Side-chain replacements in an antibody against a Caldivirga cyclophilin-like protein

The starting design is an antibody Fv, a pair of heavy-chain and light-chain variable domains, modelled against a loop-rich surface of the cyclophilin TM1367-like domain-containing protein from Caldivirga. All the structures and binding outcomes here come from computation, and none has been measured.

Target: MNVQSKAVVLKFQNGEVVVRLDMARSPITATRLLNALPVSTPFTRIGSLITIPLDLGSLPETFEVKARRGELCYRPNTKQLILATEDTQIGTRINPLGIVVSNIDLLDSIKPGIVTIIPVNIEGKAS

Starting design: VH: EVTLKESGPALVKPTQTLTLTCTFSGFSLSTEIVLVGWIRQPPGKALEWLANILTSIDEYYNPSLKNRLTISKDTSKNQVVLTMTNMDPVDTATYYCARSGSGSLAVWGQGTMVTVSS VL: DIQMTQSPSSLSASVGDRVTITCLASEDIRDSLAWYQQKPGKAPKLLIYAADNLESGVPSRFSGSGSGTDYTLTISSLQPEDFATYYCQQNYFGLATFGGGTKVEIK

The two are predicted to dock like this:
Amino acid sequence: MNVQSKAVVLKFQNGEVVVRLDMARSPITATRLLNALPVSTPFTRIGSLITIPLDLGSLPETFEVKARRGELCYRPNTKQLILATEDTQIGTRINPLGIVVSNIDLLDSIKPGIVTIIPVNIEGKAS
Amino acid sequence: EVTLKESGPALVKPTQTLTLTCTFSGFSLSTEIVLVGWIRQPPGKALEWLANILTSIDEYYNPSLKNRLTISKDTSKNQVVLTMTNMDPVDTATYYCARSGSGSLAVWGQGTMVTVSS
Amino acid sequence: DIQMTQSPSSLSASVGDRVTITCLASEDIRDSLAWYQQKPGKAPKLLIYAADNLESGVPSRFSGSGSGTDYTLTISSLQPEDFATYYCQQNYFGLATFGGGTKVEIK
């Protein structure tokens, strides 16, 4: 039996990445993200982070303060989605949401612009 | 304080269907988004995960048992229900329900022993 | 499916000893690993989540480490209340698989 996994597509000017959502790590934030989609919004890059303004209204759900390359998180303190382009110490609590599962090398060449975020389902492993 | 309590029959005959209920106190399934899981442990053996549920469409099953398991929420009764078909003596175990925190099973019930025999 | 190989299956140790327990995942689980302690007749208790984060109320002598497929639970100075069975669990994308357990016994 194939299991559909929840995911989002982040469409940038120069390509797109698919982020598989781990709904169990930050379930309130992940649910609110999906309910807010689709969106198109300006974004920027600050150091190793792609920062996407989006106020999901959620409080910190974890004590995690680190993001790994390809990890999508919500940062309650700044009301942003963040996508880490390398392993990064954030320094404040974040809500992990998922990981990039396609085109991860695109992260190295993304420049500020407009991102479009679309909910999708993808084929996952049977469990 | 959040607590979970498993309930169901202590004795089941082979081939019968087992229904277990996990009842929550200290929070509401109708207003809170939380992952709930079922885990079993045969006497003297390791823990075995059975199923998780987040919503009615986000259900996760142990692939070795997936054809026998159904998990559901009854938010009006503040309960999560596990159904396991075609019980066999090898399914004799303590059955636990647990609730997630930070992606891991942070709050556990006491467990309920289910014996499968003629 | 992701399989978890936990070792050793049992060990004997003395109060004050440093104890290490390992778990190997069959594929990269990106730190989605928890450690549990279980005493006889009791439900498991969460110790460590997301590989290296200490659960509230757990003594600081417990620590988790590792990445990718290789993970370790360390008890820096074993106490009498730490004699128990320990389980790792991957929880990558809502799925769960427990390791076989490690029984820590008094020497």
């Amino acid at each position: 039996m194939n299991v559909q996994s929840k995911a989002v597509v982040l469409k940038f000017q120069n390509g797109e990445v698919v982020v598989r959502l781990d709904m169990a790590r930050s379930p309130i934030t992940a649910t609110r993200l999906l309910n807010a989609l689709p969106v198109s919004t300006p974004f920027t890059r600050i150091g190793s982070l792609i920062t996407i303004p989006l106020d999901l209204g959620s409080l910190p759900e974890t004590f995690e303060v680190k993001a790994r390359r390809g990890e999508l998180c919500y940062r309650p303190n700044t009301k942003q989605l963040i996508l880490a382009t390398e392993d990064t110490q954030i320094g404040t609590r974040i809500n992990p949401l998922g990981i990039v599962v396609s085109n991860i090398d695109l992260l190295d060449s993304i420049k500020p612009g407009i991102v479009t975020i679309i909910p999708v389902n993808i084929e996952g492993k049977a469990s | 304080e959040v607590t979970l309590k498993e309930s169901g029959p202590a004795l089941v005959k082979p081939t019968q269907t087992l229904t277990l209920t996990c009842t929550f106190s200290g929070f509401s399934l109708s207003t809170e988004i939380v992952l709930v899981g079922w885990i079993r442990q045969p006497p003297g053996k390791a823990l075995e995960w059975l199923a998780n549920i987040l919503t009615s469409i986000d259900e996760y099953y142990n692939p070795s048992l997936k054809n026998r398991l159904t998990i559901s929420k009854d938010t009006s009764k503040n309960q999560v229900v596990l159904t396991m078909t075609n019980m066999d003596p090898v399914d004799t175990a303590t059955y636990y329900c647990a609730r997630s925190g930070s992606g891991s099973l942070a709050v556990w019930g006491q467990g309920t022993m289910v014996t499968v025999s003629s | 499916d992701i399989q978890m190989t936990q070792s050793p299956s049992s060990l004997s140790a003395s109060v004050g000893d440093r104890v290490t327990i390992t778990c190997l995942a069959s594929e990269d689980i990106r730190d989605s690993l928890a450690w549990y302690q279980q005493k006889p007749g009791k439900a498991p208790k969460l110790l460590i989540y997301a590989a290296d984060n200490l659960e509230s109320g757990v003594p600081s002598r417990f620590s988790g480490s590792g990445s990718g497929t290789d993970y370790t639970l360390t008890i820096s100075s074993l106490q009498p209340e730490d004699f128990a069975t320990y389980y790792c669990q991957q929880n990558y994308f809502g799925l769960a698989t427990f390791g076989g357990g490690t029984k820590v016994e008094i020497k």

Numbering runs sequentially along each chain, and residues without a chain label belong to the target. In CDR-L3, light-chain F93 lies against R20, L21, D22 and I99, with its backbone hydrogen-bonded to D22. Light-chain Y92 and light-chain R30 also touch I99, while salt bridges join light-chain D31 to R68 and light-chain D52 to K66. Heavy-chain I33, L35 and L54 cover target residues between M23 and T31. Each mutant is made from, and compared with, the best design so far, called the parent sequence.

Light-chain R30->L, in CDR-L1, is predicted to be damaging. The arginine touches I99 and hydrogen-bonds to the R69 backbone, although it sits near the equally positive R68. Leucine removes that repulsion, but its side chain cannot hydrogen-bond, which may matter more. The mutant has no reliable pose to confirm this.

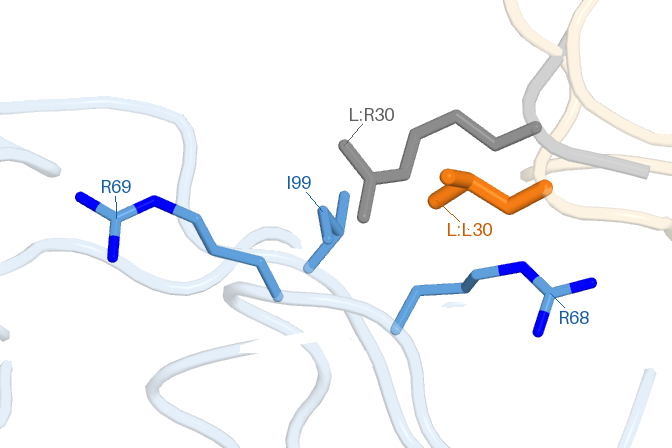
Light-chain R30->L near R68, R69 and I99, with the old side chain gray, the new one orange and target residues blue. In every panel, a dashed line is a polar contact in that particular model; some don't hold up in repeat predictions, and the text doesn't count them.

Pairing light-chain D31->Y with light-chain Y49->M is also predicted to be damaging. The first replacement removes the charge that pairs with R68, and the second removes a framework ring that grazes F63. The new pose is uncertain, and neither replacement can be blamed alone.

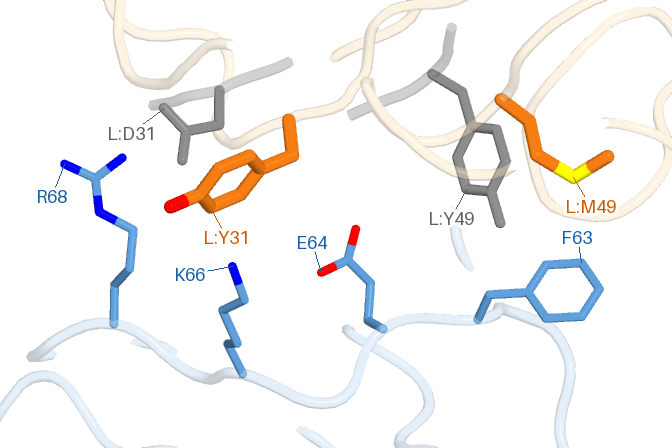
Light-chain D31->Y and Y49->M with target F63, E64, K66 and R68.

Light-chain A96->S, in CDR-L3, is predicted to be advantageous and enters the parent sequence. Neither side chain keeps a contact with the target. Elsewhere, light-chain R30 loses its bond to R69, light-chain D52 loses its bridge to K66, and light-chain D31 comes near the similarly negative E64. These contacts do not explain the gain.

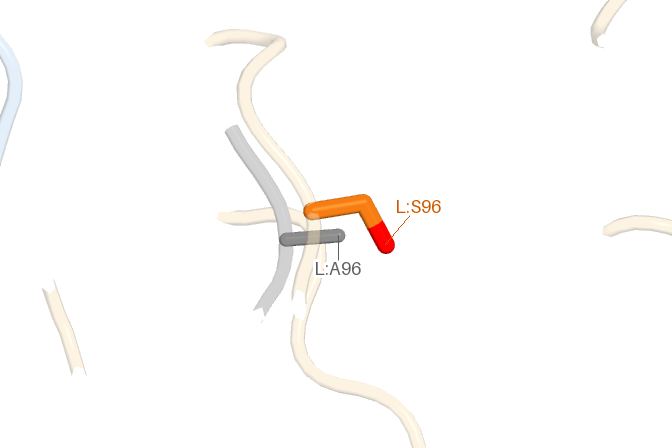
Light-chain A96->S, with no target residue close enough to draw.

For heavy-chain L35->F with light-chain R30->I and N53->D, the prediction is strongly damaging. In the parent sequence, heavy-chain L35 rests on A24, light-chain R30 on R68 and I99, and light-chain N53 only lightly on F63. Crowding at A24 or loss of the arginine's reach could be responsible, but no dependable pose emerges.

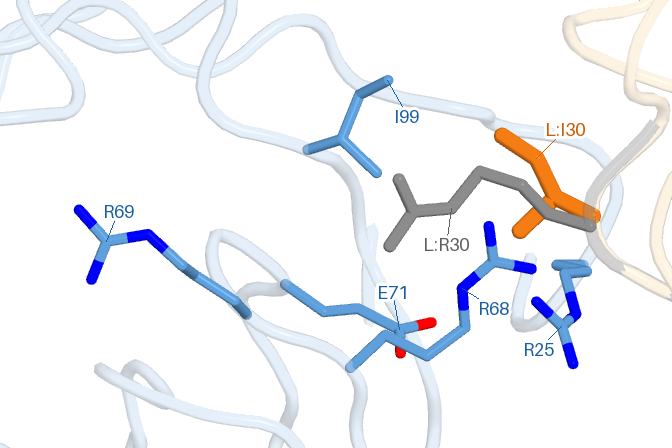
Light-chain R30->I, overlaid on the parent pose, with target R25, R68, R69, E71 and I99.

On its own, light-chain D31->Y is predicted to be advantageous, and it is kept. An aspartate near E64 gives way to a neutral ring lying against R68, plausibly trading repulsion for packing. The light-chain links to R69 and K66 also return. The earlier pair containing this tyrosine may have suffered from its methionine, or from being made when the aspartate still formed a salt bridge.

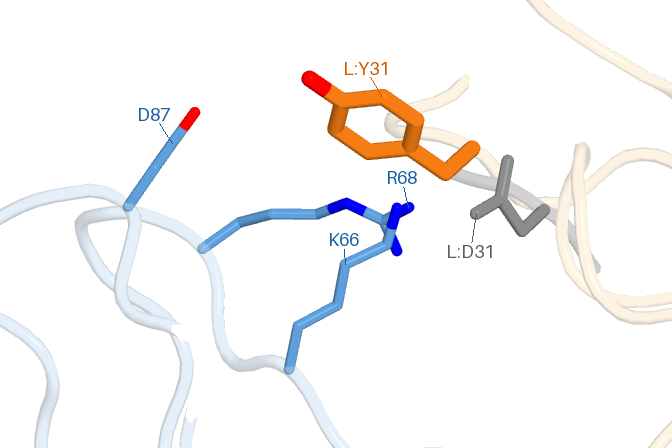
Light-chain D31->Y with target K66, R68 and D87.

Heavy-chain S56->N and L105->Y together are predicted to be advantageous, so both carry forward. They sit in CDR-H2 and CDR-H3, and neither position holds a lasting target contact before or after. Any benefit is presumably indirect, perhaps through loop shape.

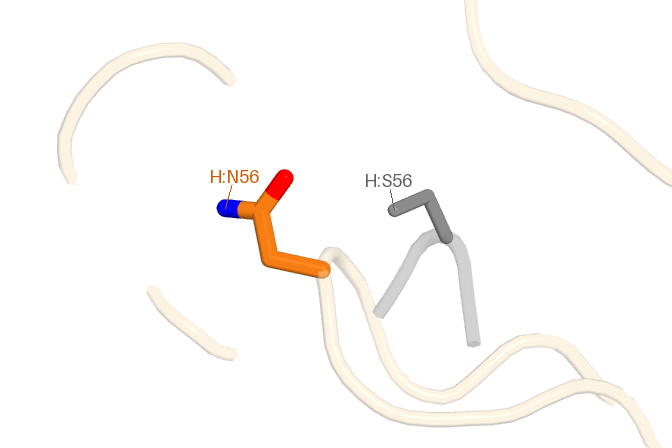
Heavy-chain S56->N, with the old binder overlaid on the new pose and no target residue close enough to draw.

The mutant with light-chain Y49->L and Y92->D is predicted to be damaging. The leucine settles against F63, which the tyrosine only brushed. The aspartate, however, gives up packing on I99 and brings a negative charge near D22, a likely cost. The whole pose also moves, which complicates that reading.

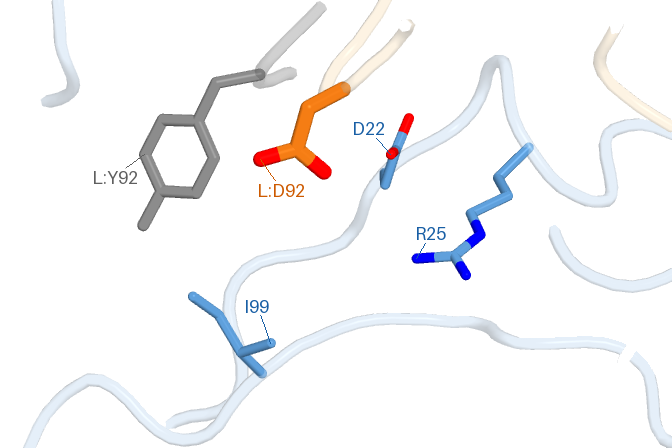
Light-chain Y92->D with target D22, R25 and I99.

Combining heavy-chain G103->F with light-chain Y92->N and F93->W is predicted to be strongly damaging. The glycine lies near A24 and R25, where a ring may not fit, and both CDR-L3 rings on I99 change at once. The mutant cannot be placed with confidence, so crowding remains a guess.

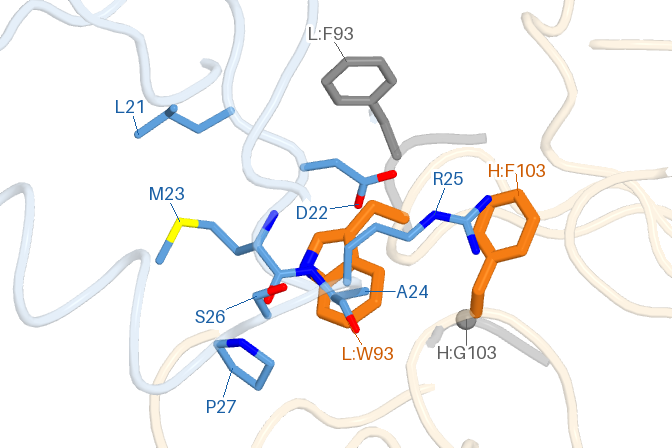
Light-chain F93->W and heavy-chain G103->F, overlaid on the parent pose, with target L21 through P27.

Light-chain Y92->D alone is predicted to be strongly damaging. Packing on I99 gives way to glancing contact with R20 and K125, and neighbouring light-chain F93 loses its backbone bond to D22. The penalty is milder when light-chain Y49->L accompanies it, suggesting that the leucine partly compensates.

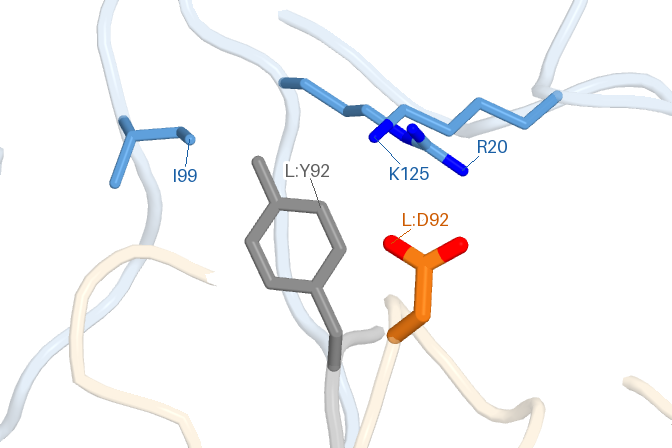
Light-chain Y92->D with target R20, I99 and K125.

Light-chain Y49->L, N91->Q and Y92->D together are predicted to be advantageous, and all three join the parent sequence. The leucine again meets F63, and the aspartate still sits near D22. Only the glutamine separates this mutant from the damaging pair, so it makes the difference in this setting, though it merely grazes A24 where asparagine grazed D22. It may act by reseating the heavy chain: heavy-chain L54 and Y60 now reach A24, and heavy-chain S102 hydrogen-bonds to the F63 backbone.

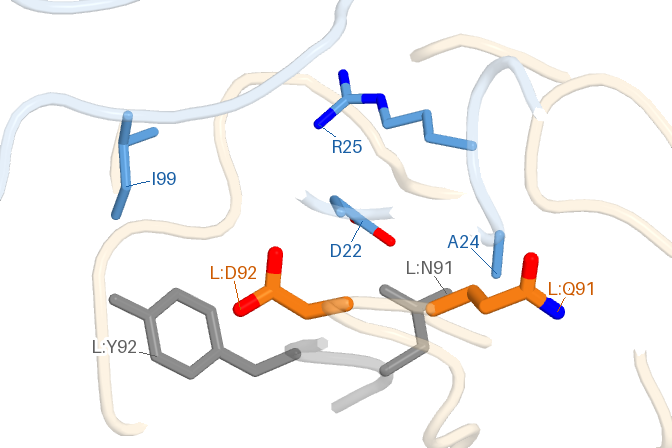
Light-chain Y92->D and N91->Q with target D22, A24, R25 and I99.

With light-chain Q91->D, the predicted effect is strongly damaging. The glutamine has little direct contact to lose, and the mutant has no trustworthy pose. A second acid beside light-chain D92 may concentrate too much negative charge near D22.

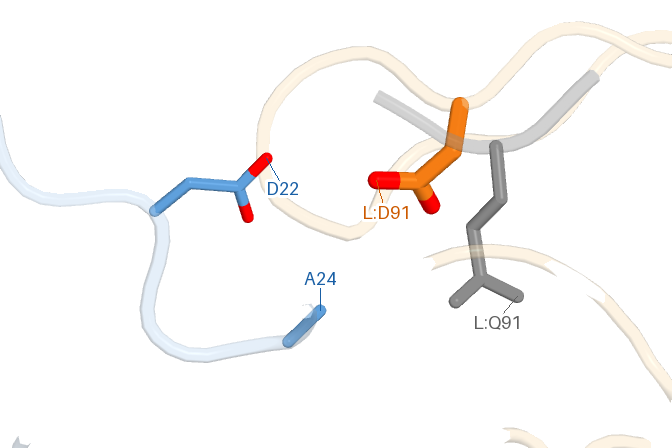
Light-chain Q91->D with target D22 and A24.

Light-chain R30->H plus S32->D is predicted to be strongly damaging. By now the arginine forms a salt bridge with E71, lies against R68 and I99, and bonds through its backbone to R25, whereas histidine engages only R68. The serine skims R25 and E64, and its replacement pairs with the first but carries the same charge as the second. The recent heavy-chain contacts with A24 and F63 disappear too, so the new bonds apparently fail to cover the losses.

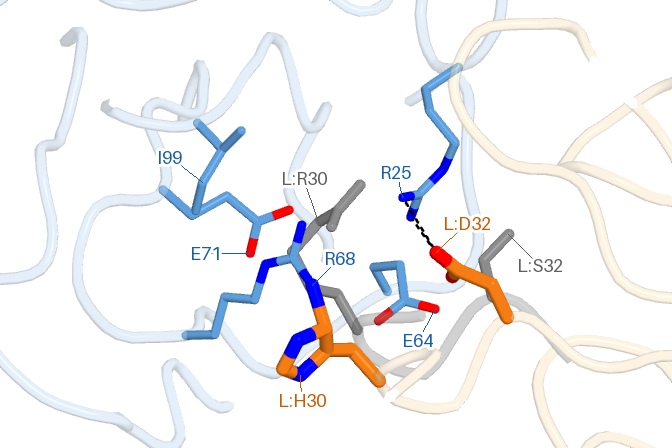
Light-chain R30->H and S32->D with target R25, E64, R68, E71 and I99.

In CDR-H2, heavy-chain L54->Y and Y60->D are jointly predicted to be strongly damaging. The leucine covers M23, A24 and P27, and the original tyrosine rests on A24. This nonpolar patch may suit neither extra bulk nor a charge, though there is no reliable pose to check.

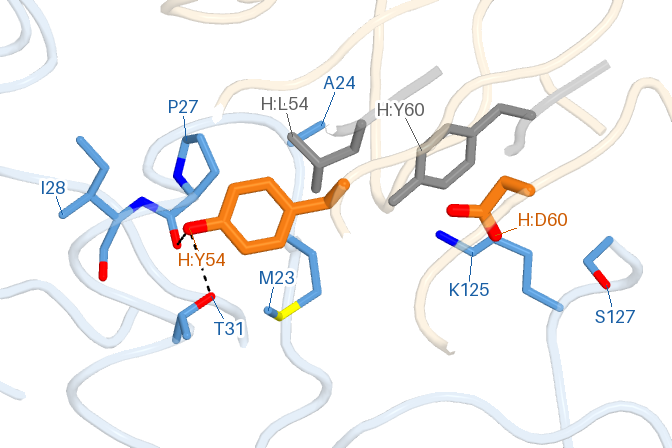
Heavy-chain L54->Y and Y60->D with target residues including M23, A24 and P27.

Heavy-chain Y60->I with light-chain G94->W is predicted to be damaging. Tryptophan adds packing on M23 and A24 and a backbone bond to D22, where glycine made little contact. But the binder shifts: the isoleucine meets V3 instead of A24, heavy-chain I33 leaves P27, and heavy-chain L54 leaves A24. The local gain seems to cost the wider fit.

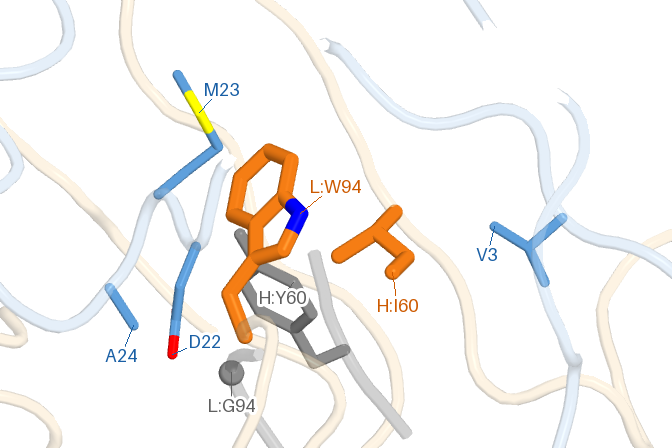
Light-chain G94->W and heavy-chain Y60->I with target V3, D22, M23 and A24.

Light-chain R30->A is predicted to be strongly damaging. Alanine still touches R68 but loses R25, E71 and I99. This single replacement is the clearest sign that the arginine's length and charge matter.

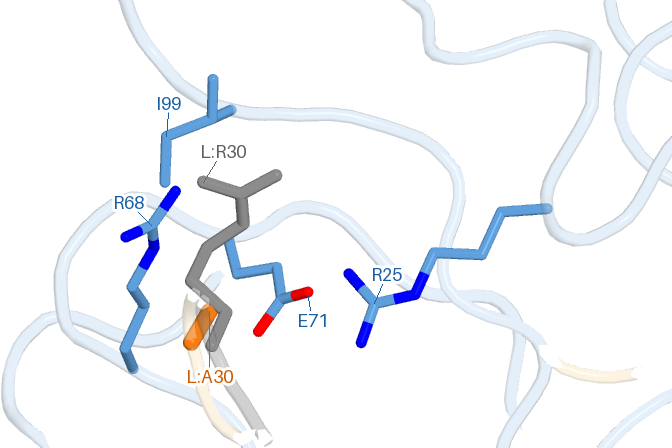
Light-chain R30->A with target R25, R68, E71 and I99.

The prediction for light-chain F93->L is strongly damaging as well. Leucine keeps R20 and D22, including the backbone bond, but no longer reaches L21 or I99. The broad ring is probably needed to span those two nonpolar residues.

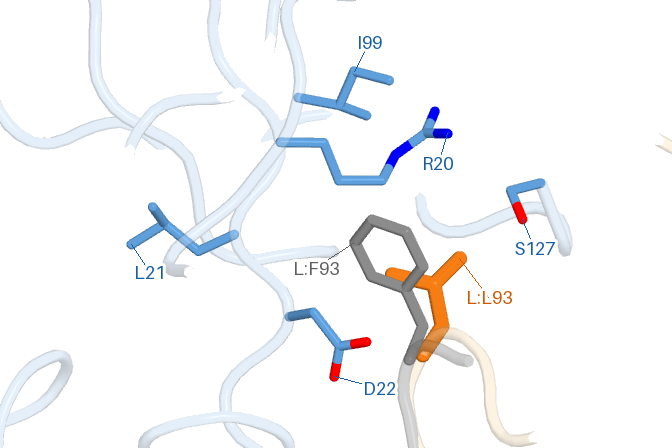
Light-chain F93->L with target R20, L21, D22, I99 and S127.

The best design overall carries heavy-chain S56->N and L105->Y, with light-chain D31->Y, Y49->L, N91->Q, Y92->D and A96->S. Together they are predicted to be strongly advantageous over the start, and the interface is modelled with confidence.

Best design: VH: EVTLKESGPALVKPTQTLTLTCTFSGFSLSTEIVLVGWIRQPPGKALEWLANILTNIDEYYNPSLKNRLTISKDTSKNQVVLTMTNMDPVDTATYYCARSGSGSYAVWGQGTMVTVSS VL: DIQMTQSPSSLSASVGDRVTITCLASEDIRYSLAWYQQKPGKAPKLLILAADNLESGVPSRFSGSGSGTDYTLTISSLQPEDFATYYCQQQDFGLSTFGGGTKVEIK

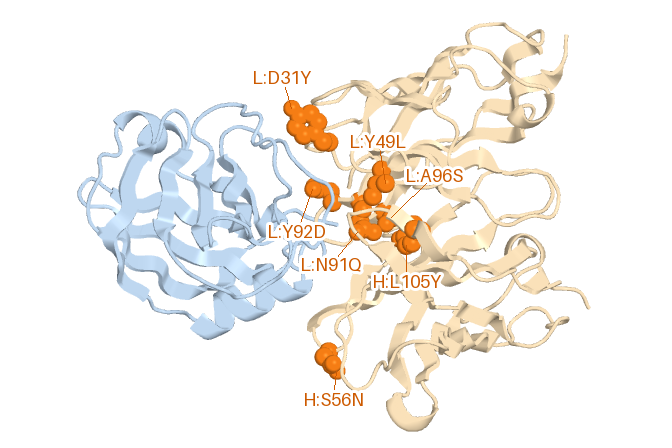
The whole final complex, with the target pale blue, the binder pale orange and side chains that differ from the start as orange spheres.

Against this target, the predictions favor two anchors: a phenylalanine at light-chain 93, spanning L21 and I99, and an arginine at light-chain 30, reaching E71. Around them, they favor a tyrosine at light-chain 31 against K66 and R68, a leucine at light-chain 49 on F63, and a neutral glutamine at light-chain 91. The best design also keeps hydrophobic heavy-chain I33, L35, L54 and Y60 over the target's M23, A24 and P27 patch, while acidic light-chain E27, D28 and D52 pair with target K125, R68 and K66, respectively.

The predictions disfavor shortening either anchor or adding acid near D22, where light-chain D92 is part of an improvement only alongside light-chain Q91 and L49. Mutants that put larger rings around M23 and A24 also fare poorly, although each carries other replacements too.